Scientist: The target is a carboxymuconolactone decarboxylase family protein from Actinomycetes, with the sequence MVDPVSNPDETTRNRSRQLVTLGMLAARGGCERELTVHAKAALTAGLTSEELLETALHSAVYCGFPRAMEFMFTIKKVLAEHELLSAS

The starting binder is this nanobody: QVQLVESGGGVVQAGGSLRLSCAASGSGVSVLAMAWYRQAPGNVRRLVAAIRLKDGITNYEDSVRGRFTISRDNAENTVSLQMNSLKPEDTAIYYCNVLYFDKRSGQYRFSWGQGTQVTVSS

In silico complex, binder last:
């Protein structure tokens, strides 16, 4: 018997879970450490920097600009660290 | 370093209309989104409507949905809030809010306008 909930492949499920987690953390506010962890996990799962920034900009419309800025700042910091590690 | 110029507030009878406008300006910035918040006496400032400038995606507080319309003019980094069917409970100070990227510092920032009073009499 095939479970219809398992139909999305593992890569799609992992990427979707990261986006939902990031959006919920941004909406809650004050979750910089958790946002950092999950932004890194999202990059590992294959999400691009553009997808992460789009997620933050989209969240601004719903959760307000202070929380979206916190998310954007965290993403930018994570991307800078990722670039340094890749360059070395 | 972003300047906000707000206009359009005033006094209106219940059932009437007002149009608020907000223009954002500044050198070396990319304006990403704009919003209107409002603060009624004794309450916290709350989001009324927001719009992304790039693609026009919008969000509205439930109590204004269908009555208020936020719109953009990307050529001028300007948003307007058309407020129809106004009610006494819409009485508040309305604040423009801008989310932007400062290219010189590499930082995301937001700024508030000075606020404009909207008073709806019954």
């Amino acid at each position: 018997m095939v479970d219809p909930v398992s139909n999305p492949d593992e890569t799609t499920r992992n990427r979707s879970r990261q986006l939902v987690t990031l959006g919920m953390l941004a909406a809650r506010g004050g979750c910089e450490r958790e946002l950092t962890v999950h932004a890194k996990a999202a990059l590992t799962a294959g999400l691009t920097s553009e997808e992460l920034l789009e997620t933050a900009l989209h969240s601004a419309v719903y959760c307000g600009f202070p929380r979206a800025m916190e998310f954007m700042f965290t993403i930018k910091k994570v991307l800078a660290e990722h670039e340094l590690l890749s360059a070395s | 370093q972003v300047q906000l110029v707000e206009s359009g507030g005033g006094v209106v009878q219940a059932g009437g209309s007002l149009r608020l406008s907000c223009a954002a300006s500044g050198s070396g910035v990319s304006v990403l989104a704009m919003a209107w918040y409002r603060q009624a006496p004794g309450n916290v400032r709350r989001l009324v409507a927001a719009i992304r400038l790039k693609d026009g995606i919008t969000n509205y507080e439930d109590s204004v949905r269908g009555r208020f319309t936020i719109s953009r003019d990307n050529a001028e980094n300007t948003v307007s809030l058309q407020m129809n069917s106004l009610k006494p409970e819409d009485t508040a100070i309305y604040y423009c809010n801008v989310l932007y990227f400062d290219k010189r510092s590499g930082q995301y920032r937001f700024s508030w306008g000075q606020g404009t009073q909207v008073t709806v009499s019954s």

Colleague: The structures and binding effects all come from computation, not measurement.

Scientist: Numbering sequentially along each chain, the binder's N59 in CDR2 hydrogen-bonds to the backbone of target V61 and rests against V61 and Y62. Would N59L strengthen the grip?

Colleague: No, the predicted grip is far weaker, and the candidate has no reliable binding pose. Leucine is similar in size to asparagine but cannot hydrogen-bond through its side chain, so this spot may need polarity. The starting design remains the parent.

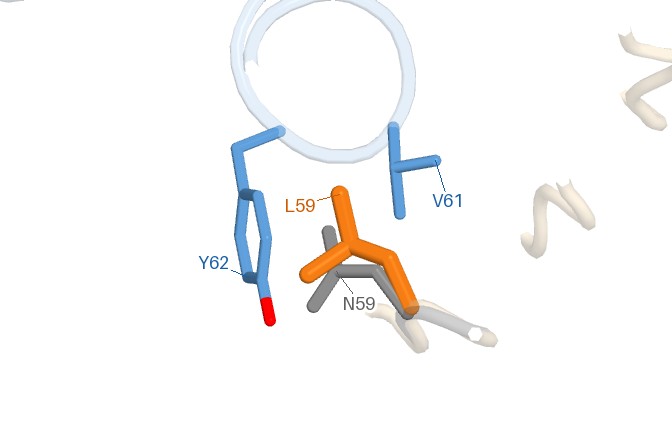
N59L overlaid on the parent's pose near target V61 and Y62, with the old side chain gray, the new one orange and target residues blue. Here and below, any dashes link polar atoms that lie close in one sampled model; a bond that most other predictions lack is treated as absent in the text.

Scientist: Nearby, the binder's I57 lies against target H58. Would I57T be worth keeping?

Colleague: Yes, predicted binding improves, so it becomes the parent. Threonine only grazes H58 and V61, and the binder's R52 loses its contact with V61, so the contacts don't explain the gain. A smaller, more polar residue may simply sit more comfortably here.

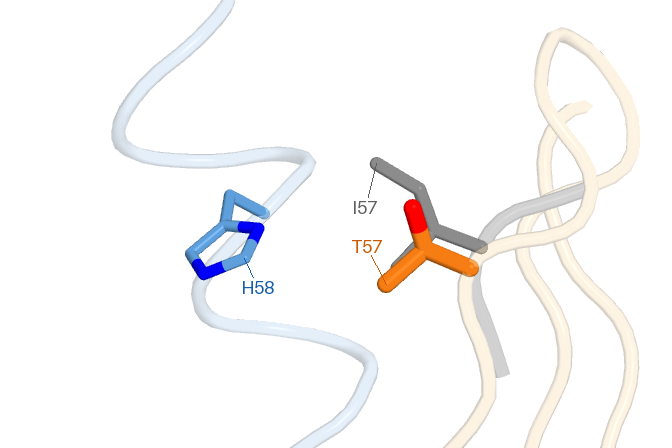
I57T beside target H58.

Scientist: The binder's A33 in CDR1 and N97 in CDR3 both touch target F65, while the backbone of G106 in CDR3 hydrogen-bonds to target K76. What is the verdict on A33G/N97R/G106D?

Colleague: Very unfavourable; predicted binding drops sharply, and the parent stays. No dependable pose emerges. Glycine removes a methyl group from beside F65, and arginine brings a long, charged chain to the same hydrophobic ring. Either could do harm, but this candidate can't assign the blame.

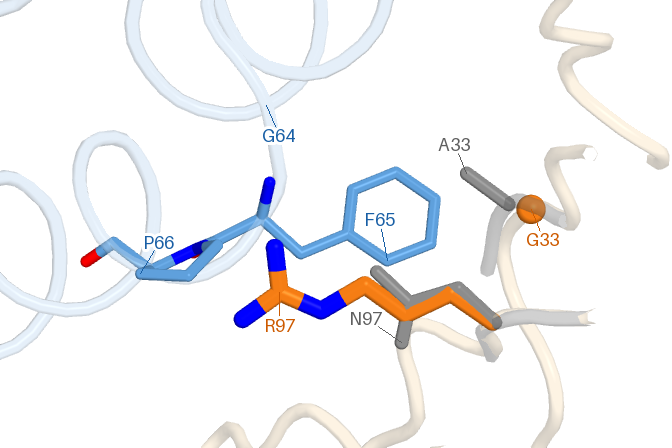
N97R and A33G overlaid on the parent's pose near target G64, F65 and P66.

Scientist: The binder's R109 in CDR3 only brushes target M69. Is R109Y bad news?

Colleague: Neither good nor bad, according to the prediction. Tyrosine brushes M69 just as lightly, so the side chain probably contributes little either way. The parent is unchanged.

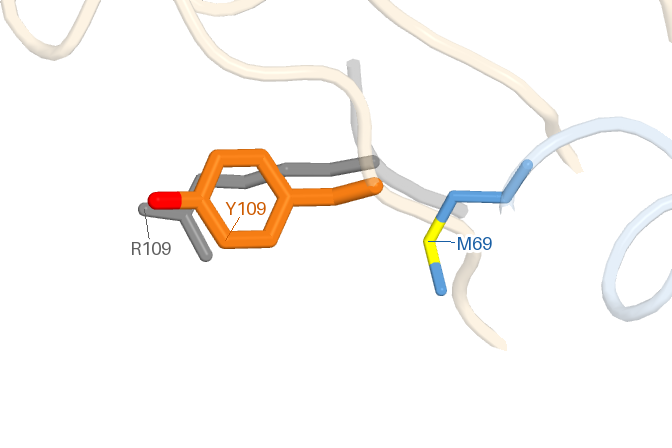
R109Y near target M69.

Scientist: Back to the binder's G106, with its backbone bond to target K76. Is G106D alone an upgrade?

Colleague: Yes, a predicted upgrade, and it carries forward. In place of the backbone bond, aspartate forms a salt bridge with the positively charged lysine, which probably accounts for the gain. It also suggests that the earlier collapse came from A33G, N97R or both.

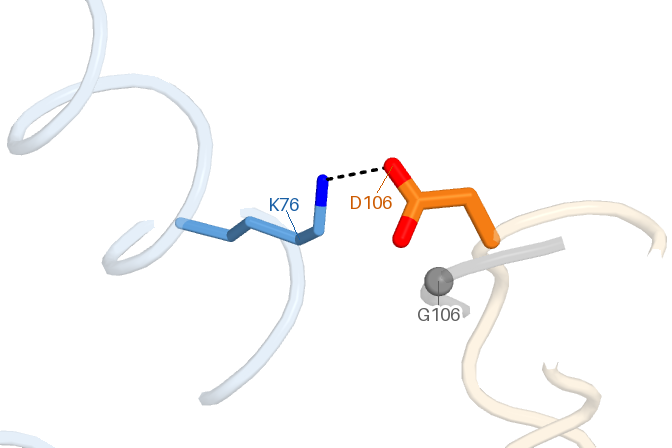
G106D beside target K76.

Scientist: The binder's A50 in CDR2 touches target V61, R109 skims M69, and F110 in CDR3 covers F65, P66 and M69. Would A50P/R109Y/F110I tighten the hold?

Colleague: Yes, the modelled hold strengthens, and this is the new parent. Proline reaches F65 as well as V61, isoleucine keeps phenylalanine's partners, and tyrosine still only skims M69. Elsewhere in the binder, framework residue Y37 gains a hydrogen bond to the F65 backbone, R52 regains V61, and L99 reaches M69. N59 loses both its bond and its packing with V61.

The binder may be settling more snugly around the hydrophobic patch. R109Y did little alone, which points toward the other mutations, but neither is isolated here.

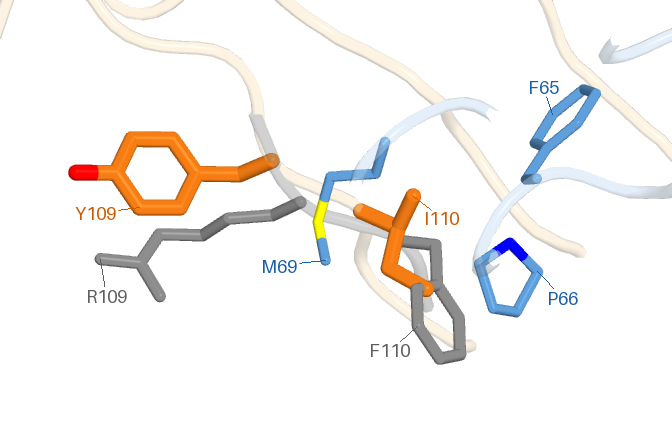
F110I and R109Y with target F65, P66 and M69.

Scientist: The binder's G28 in CDR1 has no lasting contact with the target. Is G28S worth adopting?

Colleague: Not especially; computed binding barely changes, so glycine stays. Serine doesn't engage the target either, and a small change away from the interface presumably has little to act on.

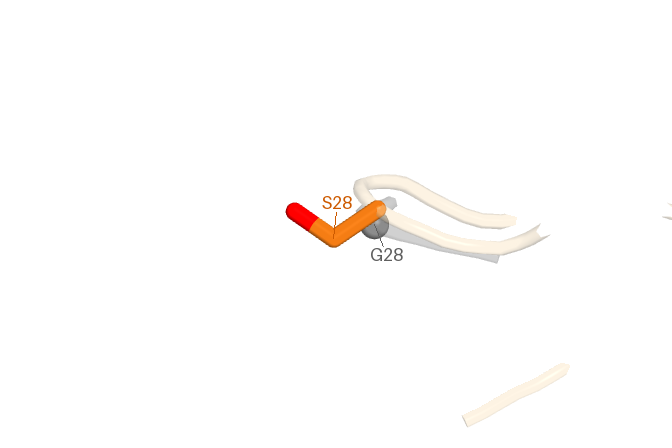
G28S, with no target residue close enough to draw.

Scientist: The binder's D106 has that salt bridge to target K76. How would you judge D106W?

Colleague: Unfavourable; predicted binding goes down, and we keep aspartate. Tryptophan lies against K76 and hydrogen-bonds to it through the backbone, as glycine did. The added surface apparently can't make up for the lost charge pairing.

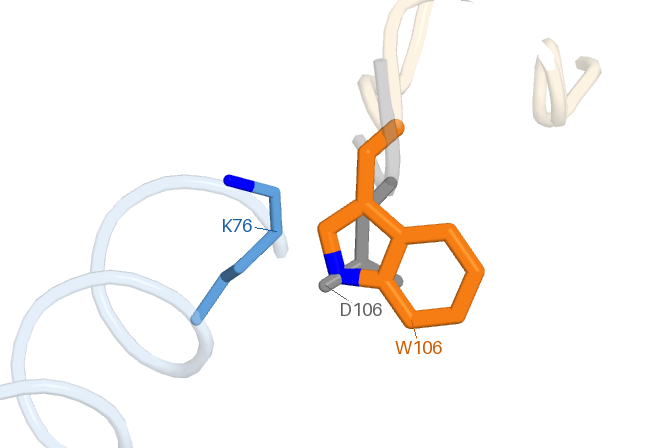
D106W beside target K76.

Scientist: Next door, the binder's Q107 leans on target F73 and K76. Does Q107V spell trouble?

Colleague: Yes, it is predicted to weaken binding, so it is dropped. Valine makes no consistent contact with the target. It is more hydrophobic than glutamine, but probably too short to reach this part of the helix.

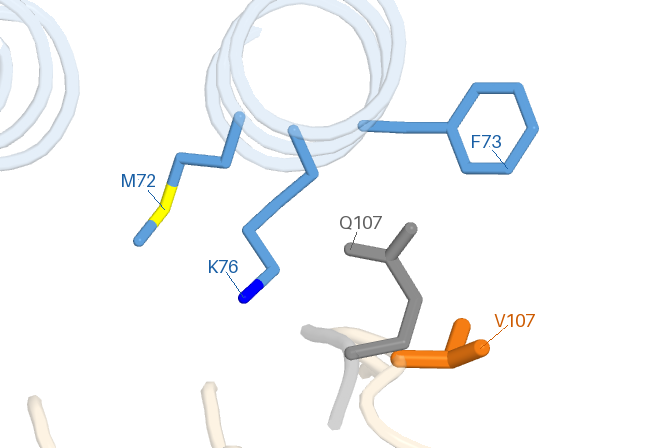
Q107V near target M72, F73 and K76.

Scientist: In the current parent, the binder's N59 rests only on target Y62. Is N59F an upgrade?

Colleague: No, a large predicted downgrade, and asparagine stays. Phenylalanine still touches Y62, while the binder's R52 loses V61. Both hydrophobic replacements fare badly, and this parent already lacks the bond to V61, so that bond can't be the whole explanation. I infer that the position favors a compact, polar side chain.

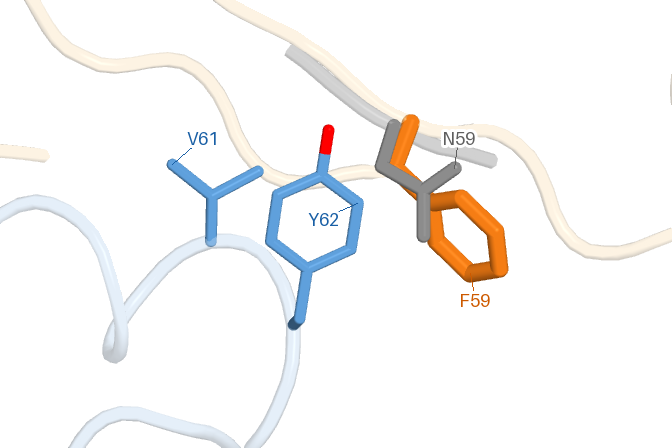
N59F near target V61 and Y62.

Scientist: The binder's K54 in CDR2 makes no stable target contact. Would K54D strengthen binding?

Colleague: Yes, predicted binding strengthens, making this the parent. Aspartate makes no stable contact either, though over in CDR3, Q107 gains a hydrogen bond to the backbone of target F73. Reversing the charge might alter the loop or the longer-range electrostatics, but no direct contact explains the result.

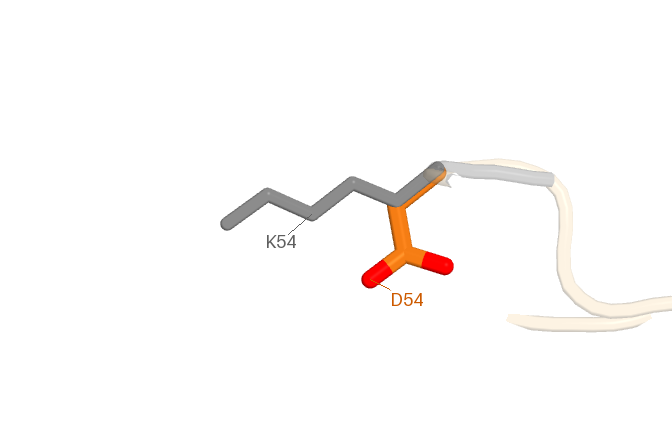
K54D, with no target residue near enough to show.

Scientist: The binder's P50 sits against target V61 and F65. If P50G were adopted, would it earn its place?

Colleague: No, modelled binding declines, so proline remains. Glycine loses F65 and hardly reaches V61. The binder's N59 recovers its bond and packing with V61, but R52 and T57 lose that residue, and Q107 loses its bond to F73. Proline's rigid, nonpolar ring probably fills a space that glycine leaves empty.

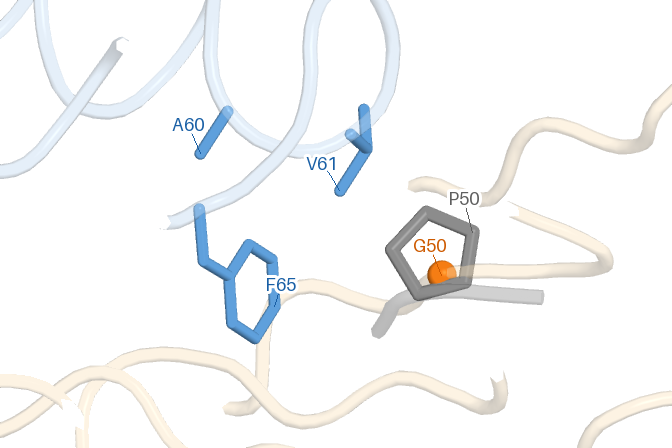
P50G near target A60, V61 and F65.

Scientist: The binder's I110 contacts target F65, P66 and M69. What verdict does I110H get?

Colleague: Neutral; predicted binding is flat, and the parent stands. Histidine meets the same residues, as phenylalanine did earlier. Covering this surface may matter more than being strictly hydrophobic.

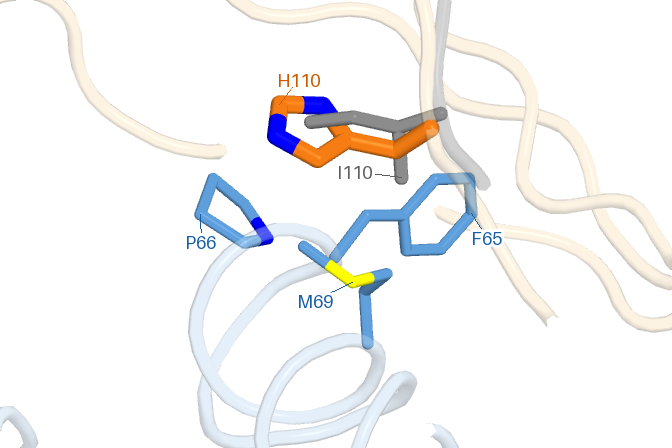
I110H with target F65, P66 and M69.

Scientist: In CDR3, D106 pairs with target K76, Y108 lies across L53, M72 and K76, and Y109 grazes M69. Is D106Y/Y108N/Y109A bad news?

Colleague: Yes, predicted binding is worse, and none of it is kept. Y106 scarcely touches K76. N108 keeps M72 and hydrogen-bonds to K76 but loses L53, while A109 still grazes M69. The binder's L99 also loses M72, and Q107 loses its F73 bond and its K76 contact. Giving up both the salt bridge and the ring at 108 is a plausible cause, though their shares can't be separated.

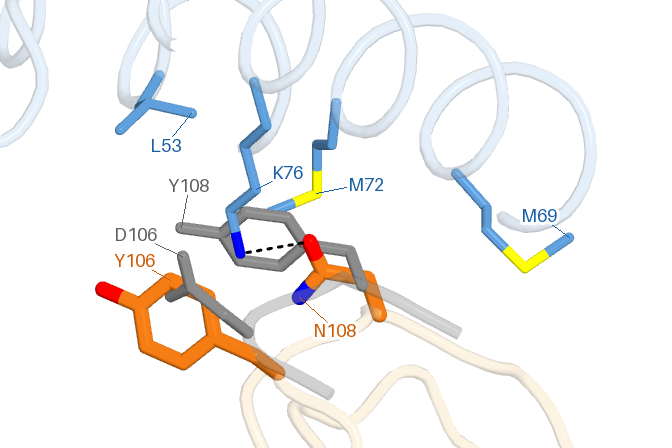
Y108N and D106Y with target L53, M69, M72 and K76.

Scientist: The binder's A33 touches target F65, Y109 brushes M69, and I110 covers F65, P66 and M69. Is A33L/Y109S/I110T an upgrade?

Colleague: No, a computed downgrade, so the parent holds. L33 touches A60 as well as F65, and S109 still brushes M69, but T110 retains only M69. The binder's P50 loses F65 and Q107 loses F73, although D106 gains a backbone bond to K76 and Y108 reaches M69. Leucine may crowd F65, or threonine may leave it too exposed; the combination doesn't tell us which.

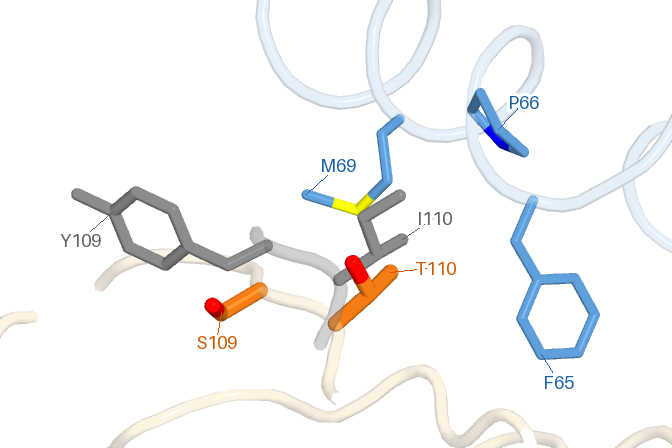
I110T and Y109S with target F65, P66 and M69.

Scientist: The binder's L99 in CDR3 nestles among target F65, M69 and M72. Would L99V improve the grip?

Colleague: No, the predicted grip weakens greatly, and leucine stays. Valine keeps F65 and M72 but loses M69. Again Y108 reaches M69, D106 gains a backbone bond to K76, and Q107 loses its bond to F73. Those shifts look modest for such a drop, but the shorter side chain may leave a gap in the middle of the hydrophobic interface.

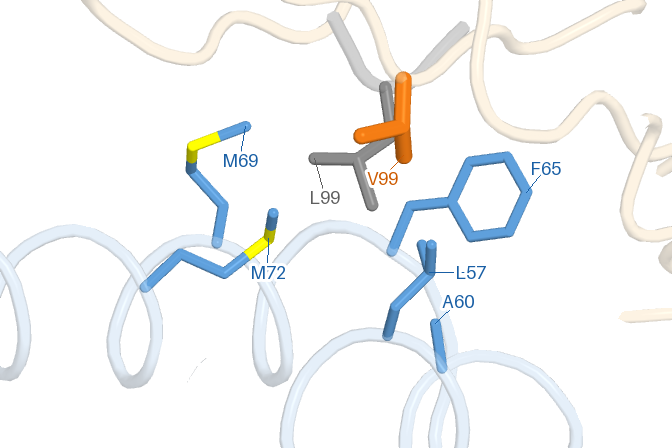
L99V among target L57, A60, F65, M69 and M72.

Scientist: Which design comes out best overall?

Colleague: The one carrying A50P/K54D/I57T/G106D/R109Y/F110I. It is predicted to bind far better than the start, with a confidently modelled interface. Its sequence is QVQLVESGGGVVQAGGSLRLSCAASGSGVSVLAMAWYRQAPGNVRRLVAPIRLDDGTTNYEDSVRGRFTISRDNAENTVSLQMNSLKPEDTAIYYCNVLYFDKRSDQYYISWGQGTQVTVSS

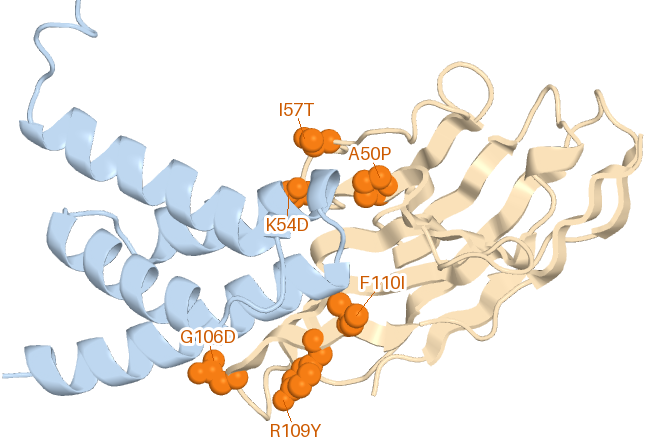
The final complex, with the target pale blue, the binder pale orange and side chains that differ from the start as orange spheres.

Scientist: So what does this target want from a binder?

Colleague: The predictions favor a close fit around its mostly helical hydrophobic patch of V61, F65, P66, M69 and M72. On the binder, that means leucine at 99, proline rather than glycine at 50, and enough bulk at 110, where isoleucine and histidine both serve. A33, A35 and N97 also surround F65, and Y37 bonds to its backbone.

Toward one edge, target K76 favors an aspartate at binder position 106, supported by the long Q107 and the aromatic Y108. Toward the other, the predictions favor small polar residues at binder positions 57 and 59. Binder R52 pairs with target E54 and joins L32 against target L57, though neither was varied. Aspartate at binder position 54 helps for unclear reasons, while 28 and 109 appear tolerant of the changes tried.

They argue against hydrophobic replacements at 59, shorter side chains at 99 or 107, and trading the charge at 106 for an aromatic ring. Changing several residues around F65 together also looks risky.